# Minibinder variants against a Sphingomonas PilZ domain-containing protein

The target is a PilZ domain-containing protein from Sphingomonas.

Target sequence: MDTHSFGSDRATGGDDDHRHQQRVPIVMRARLRDRHSNKYDVRLLDLSVTGFRAEAHYSLDAGQIVWLAIPGMQGLEATIAWRHGLEIGCSFRQPLYPPVLEHIVKTLGH

Starting binder sequence: MSEAELLFLRFLLHVAQHPDDIEEARRLVRRLIRLEPGKAVYREFRAAMDRNPPPEALRPAVYRVFDRAIAAQ

Structure prediction before any mutation:
Amino acid sequence: MDTHSFGSDRATGGDDDHRHQQRVPIVMRARLRDRHSNKYDVRLLDLSVTGFRAEAHYSLDAGQIVWLAIPGMQGLEATIAWRHGLEIGCSFRQPLYPPVLEHIVKTLGH
Amino acid sequence: MSEAELLFLRFLLHVAQHPDDIEEARRLVRRLIRLEPGKAVYREFRAAMDRNPPPEALRPAVYRVFDRAIAAQ
């Protein structure tokens, strides 16, 4: 149950390289699944190599493992790192390779 | 989105999440080759995996092929 904070979504003022570590704004409906196969309809807000932010109207807690569903595919494993009101920040188990993130974004039509 | 685009995304996500399961990665590439036999990059992915990289080397091997394919566009 004890999950570590991955610190993936705290904004810092460093702007060293805009192309390597960007969060991509993606406002779309998405689904999360938990380890008990419960499904949660959420609104994805952005996506990055380290994780994502979403708006969720459910009791999802920091430390929970969830899977972000990509249409037609196996979900991406992440841990809820924080919750602020209805907004959650989630960290992927394994960071994405930046060109792979770009490919995902293009494939999803944003 | 075409069946091939979905399958390729599944391949990339599998490598990103499960680099210790090279056999599933091989299976997905074989399906891609059957689906689009004229697309040479899929055979490059197969060749990288045929070198039997250890789990920690699977992502770098796959990403090198992916990077070359992007640069060639």
């Amino acid at each position: 149950m004890d999950t570590h904070s991955f610190g993936s979504d705290r904004a810092t003022g460093g702007d060293d390289d805009h192309r390597h570590q960007q969060r991509v704004p993606i406002v779309m409906r998405a689904r999360l699944r938990d380890r008990h196969s419960n499904k949660y309809d959420v609104r994805l807000l952005d996506l990055s190599v380290t994780g994502f932010r979403a708006e969720a109207h459910y009791s999802l807690d920091a430390g929970q493992i969830v899977w972000l569903a990509i249409p037609g595919m196996q979900g991406l494993e992440a841990t809820i790192a924080w919750r602020h009101g209805l907004e959650i920040g989630c960290s992927f188990r394994q960071p994405l390779y930046p060109p792979v993130l770009e490919h995902i974004v293009k494939t999803l039509g944003h | 989105m075409s069946e091939a685009e979905l399958l390729f995304l599944r391949f990339l996500l599998h490598v990103a999440q499960h680099p210790d399961d090279i056999e599933e990665a091989r299976r997905l590439v074989r399906r891609l080759i059957r689906l689009e036999p004229g697309k040479a990059v899929y055979r490059e992915f197969r060749a990288a995996m045929d070198r039997n990289p250890p789990p920690e080397a699977l992502r770098p091997a796959v990403y090198r092929v992916f990077d070359r394919a992007i640069a060639a566009q």

Every structure and binding effect described here is a computational prediction, not a measurement.

## Gln17 to Trp and Arg59 to Ser

Changing binder Gln17 to Trp and Arg59 to Ser is predicted to be harmful relative to the parent, the best design so far, which here is the starting binder. Gln17, on helix 1, rests against target Leu76 and Glu77 and hydrogen bonds to the Glu77 backbone. Arg59, on helix 4, hydrogen bonds to target Gln94. Losing either bond could matter, but the variant cannot be placed reliably on the target.

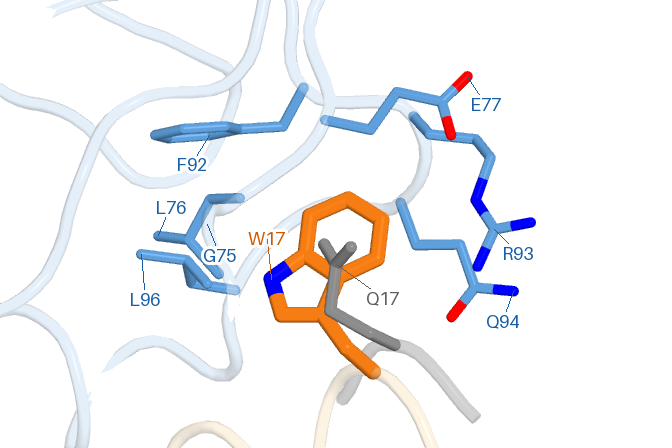
Gln17 to Trp near target Leu76, Glu77 and Gln94, with the old side chain gray, the new one orange and target residues blue. Dashes in these pictures mark polar contacts in a single prediction; the text goes by what most predictions agree on, which may be fewer bonds.

## Tyr63 to Phe

Tyr63 to Phe, on binder helix 4, is disfavored by the calculation. The parent's tyrosine lies against target Tyr97 and Val100. Phe keeps the ring and removes only the hydroxyl, which suggests that this group matters, although the known contacts do not show why and the variant's placement is uncertain.

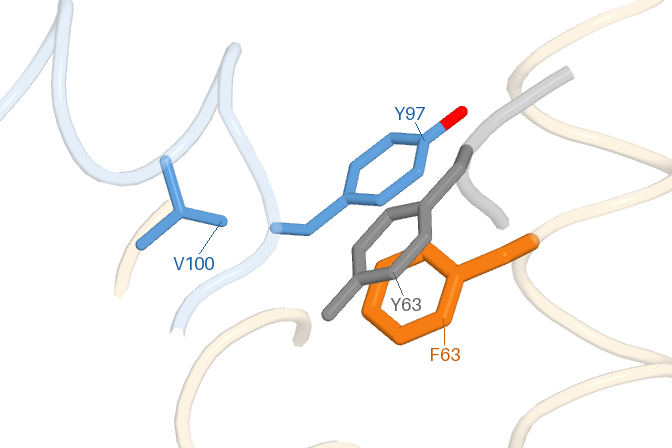
Tyr63 to Phe beside target Tyr97 and Val100.

## Leu9 to Ile

Leu9 to Ile, on binder helix 1, gives a predicted gain, and this design becomes the parent. Leu touches target Met73, Ile104 and Thr107, while Ile keeps only the last two. The contacts alone do not explain the gain. Ile branches closer to the backbone, a shape that may fit this largely nonpolar patch better.

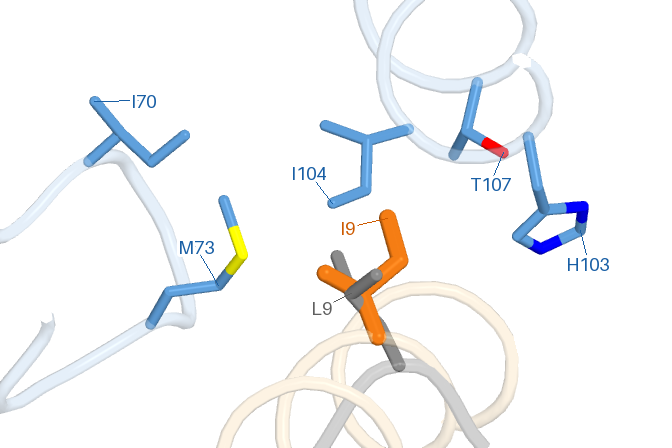
Leu9 to Ile among target Met73, Ile104 and Thr107.

## Ile9 to Thr and Leu12 to Arg

Together, Ile9 to Thr and Leu12 to Arg bring a large predicted loss. In the parent's helix 1, Ile9 meets target Ile104 and Thr107, and Leu12 covers target Val100. The variant has no dependable modelled complex. Both changes put polar groups where hydrocarbon met the target, so either could be responsible.

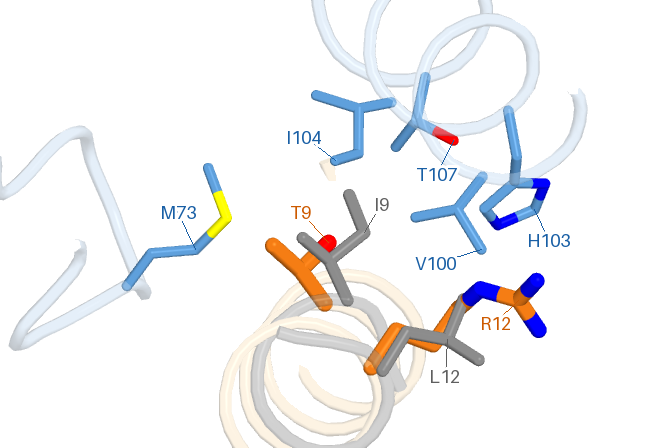
Ile9 to Thr and Leu12 to Arg, overlaid on the parent's pose near target Val100, Ile104 and Thr107.

## Ile9 to Phe and Gln17 to Asn

The calculation strongly disfavors Ile9 to Phe combined with Gln17 to Asn. A rigid ring may be too big for the space Ile fills beside target Ile104 and Thr107, and the shorter Asn may sit less well on target Leu76. How this design docks is unresolved, and the two effects cannot be separated.

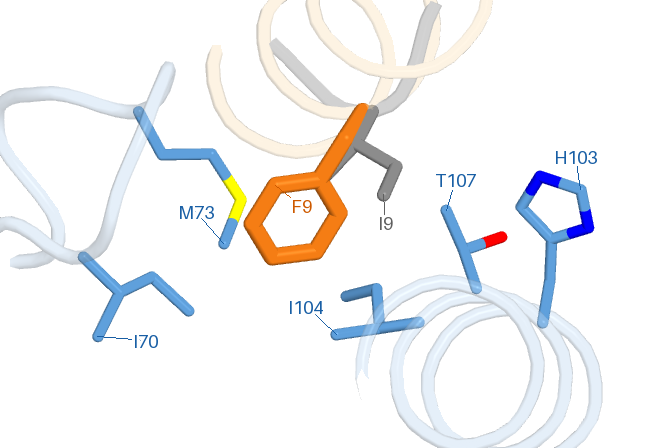
Ile9 to Phe, overlaid on the parent's pose near target Met73, Ile104 and Thr107.

## Tyr63 to Glu

Tyr63 to Glu is predicted to be very harmful. In this parent, the binder's ring leans on target Tyr97. Glu replaces a broad aromatic surface with a charged group that prefers water, a likely poor trade here, though no trustworthy structure of the new complex emerges.

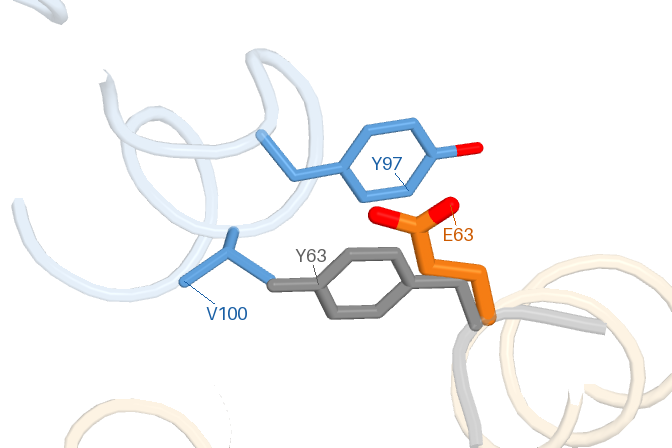
Tyr63 to Glu, overlaid on the parent's pose beside target Tyr97 and Val100.

## Ile9 to Tyr

Changing Ile9 to Tyr produces a large predicted loss. The design finds no convincing position on the target. Because this change comes alone, it is more direct evidence that a bulky aromatic side chain poorly suits the site at target Ile104 and Thr107.

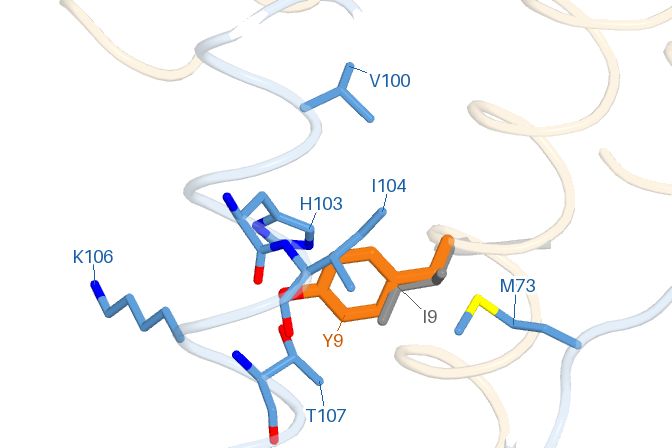
Ile9 to Tyr, overlaid on the parent's pose near target His103, Ile104 and Thr107.

## Met1 to Pro and Ile70 to Arg

Binder Met1 to Pro with Ile70 to Arg is predicted to be very helpful, and both changes are carried forward. On helix 4, Ile70 only grazes target Pro99, whereas Arg lies against it and forms a salt bridge with target Glu102. At the binder's N terminus, Pro keeps Met's contact with target Thr107 but gives up target Leu108, which binder Ile9 now reaches. The new charge pair is a plausible source of the gain, but neither change is tested alone.

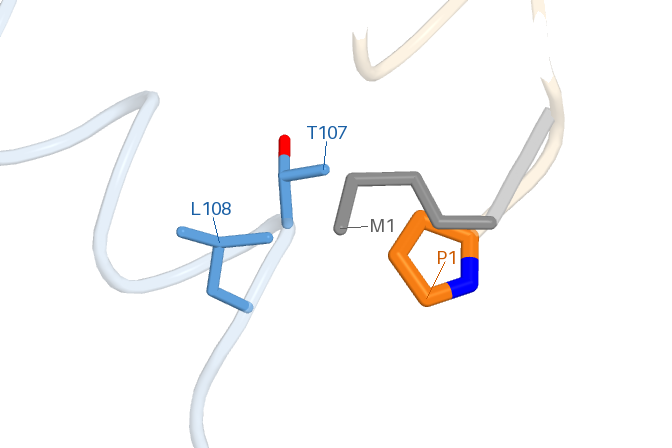
Met1 to Pro beside target Thr107 and Leu108.

## Glu5 to Ser and Leu13 to Trp

Glu5 to Ser and Leu13 to Trp, both on binder helix 1, are strongly disfavored by the calculation. Glu5 hardly reaches target Thr107, while Leu13 nestles among target Met73, Leu76 and Ile104. Crowding by the much larger Trp seems the likelier cause, but the variant's placement is too uncertain to confirm it.

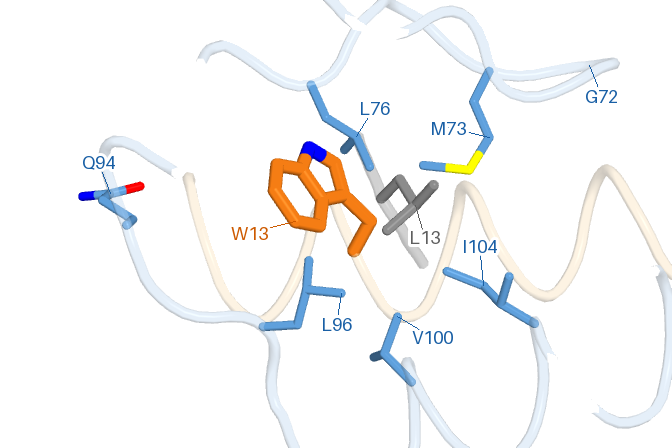
Leu13 to Trp among target Met73, Leu76 and Ile104.

## Leu13 to Met and Ala16 to Gly

Pairing Leu13 to Met with Ala16 to Gly yields a predicted gain and a new parent. Met retains the contacts with target Met73, Leu76 and Ile104 and adds Leu96. Its flexible, unbranched chain may reach farther into this hydrophobic cluster. Binder position 16, also on helix 1, only brushes target Gln94 before and after, and its share of the gain is unknown.

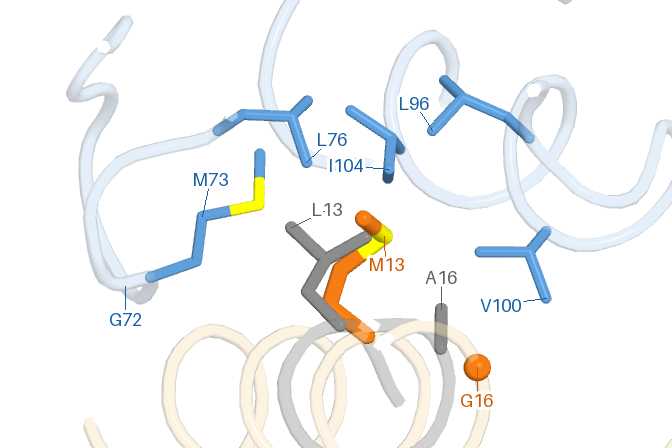
Leu13 to Met and Ala16 to Gly near target Met73, Leu76, Leu96 and Ile104.

## Leu6 to Met and Met13 to Arg

The design with Leu6 to Met and Met13 to Arg shows a large predicted loss. In the parent, Leu6 on helix 1 sits against target loop residues Pro71 and Gly72, and Met13 occupies the hydrophobic cluster. Burying Arg's charge there would probably be costly. With no reliable model of the complex, a contribution from position 6 remains possible.

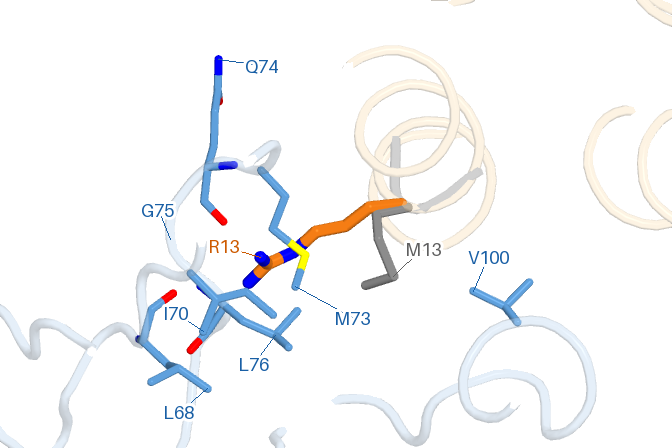
Met13 to Arg, overlaid on the parent's pose near target Met73, Leu76 and Val100.

## Ile9 to Leu

Returning Ile9 to Leu is predicted to be very harmful. Leu still meets target Ile104, Thr107 and Leu108 and adds Gly72 and His103, so missing contacts do not account for the result. Ile is favored over Leu in both backgrounds, which suggests that shape matters more here than how many neighbors a side chain touches.

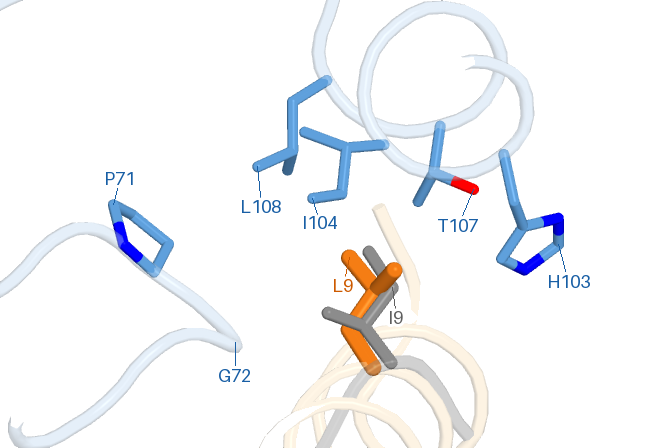
Ile9 to Leu among target Gly72, His103, Ile104, Thr107 and Leu108.

## Phe66 to Glu

On binder helix 4, Phe66 to Glu causes a large predicted loss. Phe spans Pro99, Val100 and His103 on the target helix, while Glu touches only target Tyr97. Contacts along binder helix 1 also rearrange, and Arg10 loses its backbone hydrogen bond to target Gly72. The ring appears to provide an anchor that a smaller, charged side chain cannot.

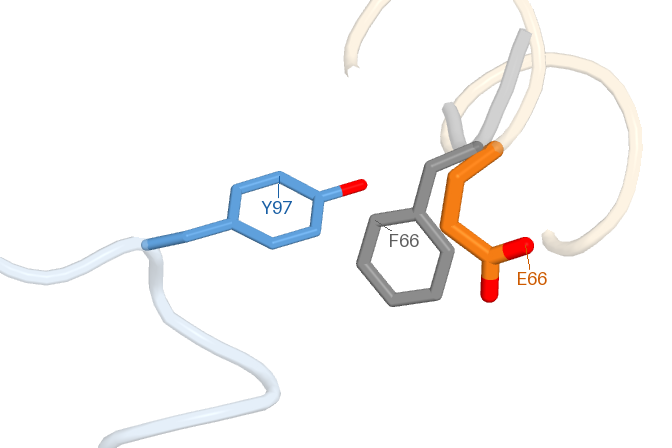
Phe66 to Glu near target Tyr97, with the parent overlaid on the new pose.

## Tyr63 to Ala

The calculation disfavors Tyr63 to Ala. The ring's packing against target Tyr97 and Val100 gives way to a backbone hydrogen bond with Tyr97, and the binder shifts. Helix 1 picks up contacts with target His103 and Thr107, but binder Met13 loses target Leu96 and Ile104, and the bond to target Gly72 goes. Tyr63 may therefore help seat the whole binder.

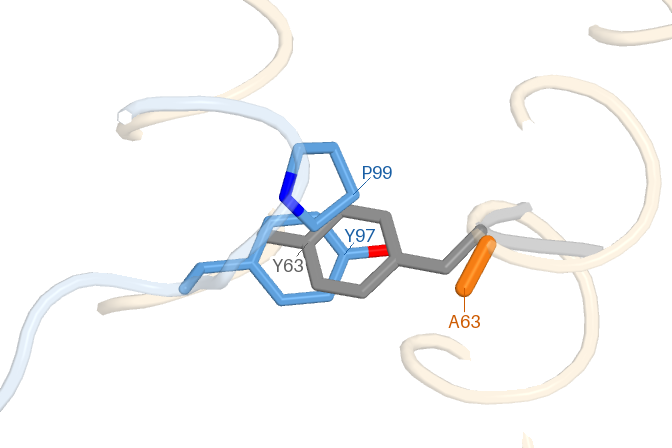
Tyr63 to Ala near target Tyr97 and Pro99, with the parent overlaid on the new pose.

## Tyr63 to Met

Tyr63 to Met is predicted to be harmful. Met contacts target Pro99 instead of Tyr97 and Val100. Despite some new contacts along helix 1, binder Met13 again parts from target Leu96 and Ile104, and binder Arg10 from target Gly72. Hydrophobic character alone seems insufficient to replace the tyrosine.

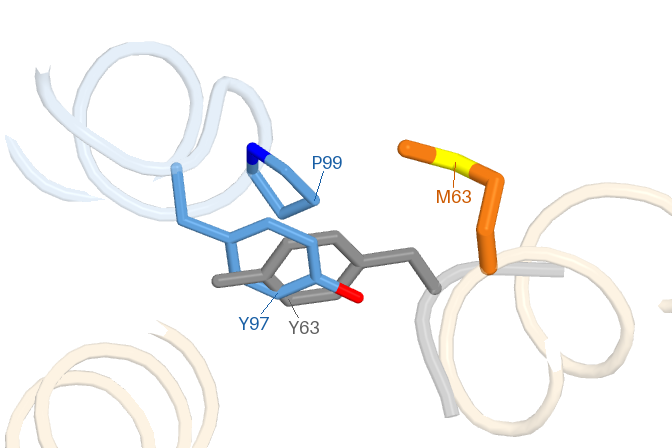
Tyr63 to Met near target Tyr97 and Pro99, with the parent overlaid on the new pose.

## Gly16 to Thr and Asp67 to Phe

Combining Gly16 to Thr with Asp67 to Phe leads to a large predicted loss. Thr gains a contact with target Leu96. On binder helix 4, Asp67 both touches and hydrogen bonds to target Tyr97, whereas Phe only skims Tyr97 and Pro99. The lost bond may be the cause, though added bulk at position 16 could also count.

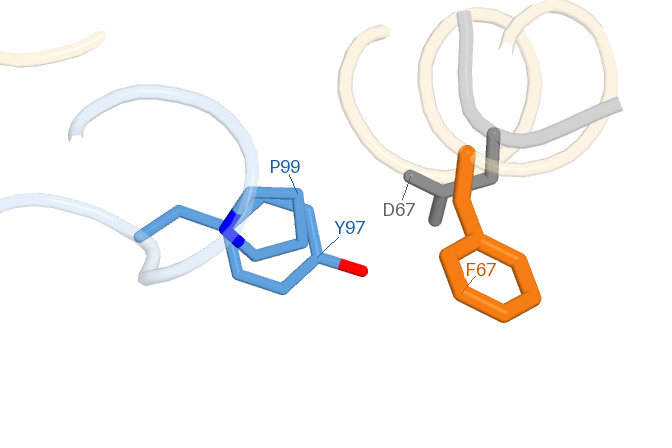
Asp67 to Phe beside target Tyr97 and Pro99.

## Arg59 to Gln and Tyr63 to Arg

Arg59 to Gln with Tyr63 to Arg is disfavored by the calculation. Arg59 makes only marginal contact with target Gln94 in the parent. Both new residues form backbone hydrogen bonds with target Tyr97, and Arg63 lies along target Pro98 and Pro99. The binder shifts, however, and its Ile9 leaves target Ile104 and Thr107. The new contacts apparently fail to make up for the packing lost.

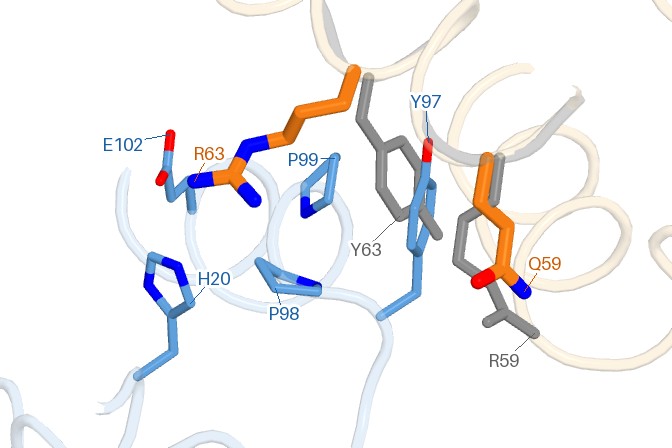
Tyr63 to Arg and Arg59 to Gln near target Tyr97, Pro98 and Pro99, with the parent overlaid on the new pose.

## Arg10 to Thr and Gln17 to Asn

Changing Arg10 to Thr and Gln17 to Asn gives a predicted loss. Binder position 10 trades its backbone-to-backbone hydrogen bond with target Gly72 for contact with target Gln74, while Asn17 stays against target Leu76. Thr may disturb the local helix geometry, but Asn is never tested alone and may share the cost.

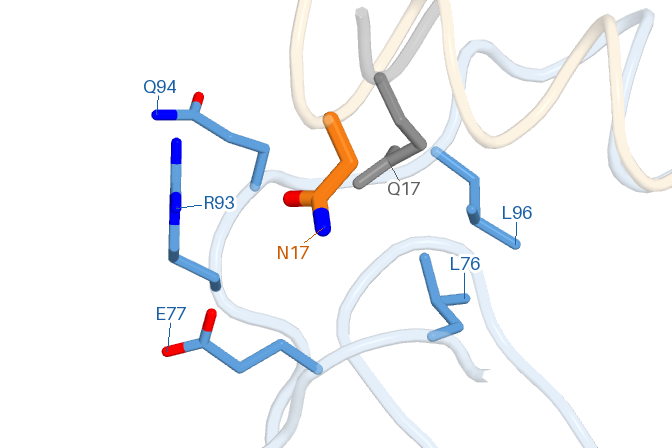
Gln17 to Asn near target Leu76, Glu77 and Gln94.

## Leu6 to Ser and Met13 to Trp

Leu6 to Ser together with Met13 to Trp is predicted to be very harmful. Ser exchanges packing against target Pro71 and Gly72 for a hydrogen bond to the Gly72 backbone. Trp keeps target Leu76 and reaches Val100, but loses Met73, Leu96 and Ile104. Binder Ile9 also loses target Ile104 and Leu108. An oversized residue at position 13 would fit both designs with Trp there, although neither isolates it.

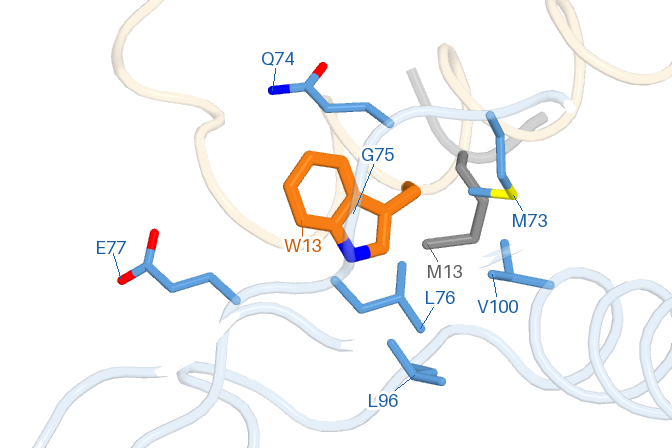
Met13 to Trp among target Met73, Leu76, Leu96 and Val100.

## Met1 to Pro, Leu9 to Ile, Leu13 to Met, Ala16 to Gly and Ile70 to Arg

The best design overall carries these five changes. It shows a large predicted gain over the starting binder, and its interface is modelled with confidence.

Final binder sequence: PSEAELLFIRFLMHVGQHPDDIEEARRLVRRLIRLEPGKAVYREFRAAMDRNPPPEALRPAVYRVFDRARAAQ

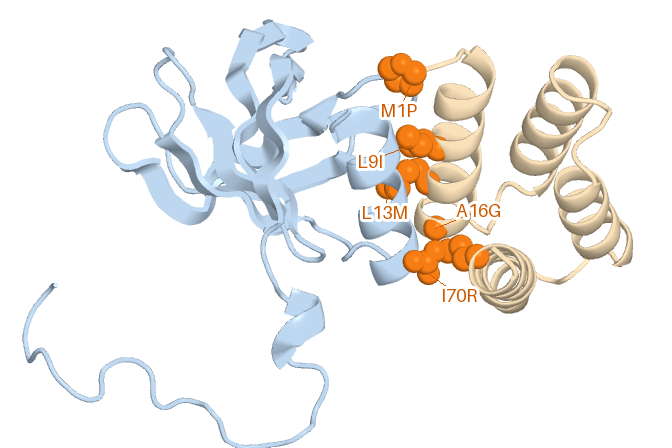
The whole final complex, with the target pale blue, the binder pale orange and side chains that differ from the start as orange spheres.

## What the predictions favor

On binder helix 1, the predictions favor medium-sized hydrophobic side chains. Ile9 is the best supported, against target Ile104, Thr107 and Leu108. Met13, favored together with Gly16, fills the cluster of target Met73, Leu76, Leu96 and Ile104. Around them, binder Phe8, Leu12 and Gln17 meet target His103, Val100 and Leu76 respectively, while Leu6 and the Arg10 backbone hold the target loop at Gly72.

On helix 4, they favor aromatic rings with polar partners alongside. Binder Tyr63 sits on target Tyr97 and Val100, and binder Phe66 on target Pro99, Val100 and His103. Asp67 supplies a hydrogen bond to target Tyr97, and Arg70, favored together with Pro1, pairs with target Glu102.

The clearest things to avoid are Leu or Tyr at position 9, Glu at 66, and replacing Tyr63, even with Phe. Paired changes argue more tentatively against Thr or Phe at 9, Arg at 12 or 13, Trp at 13 and Phe at 67. Extra contacts alone do not ensure a predicted gain, especially when they come at the expense of this core packing.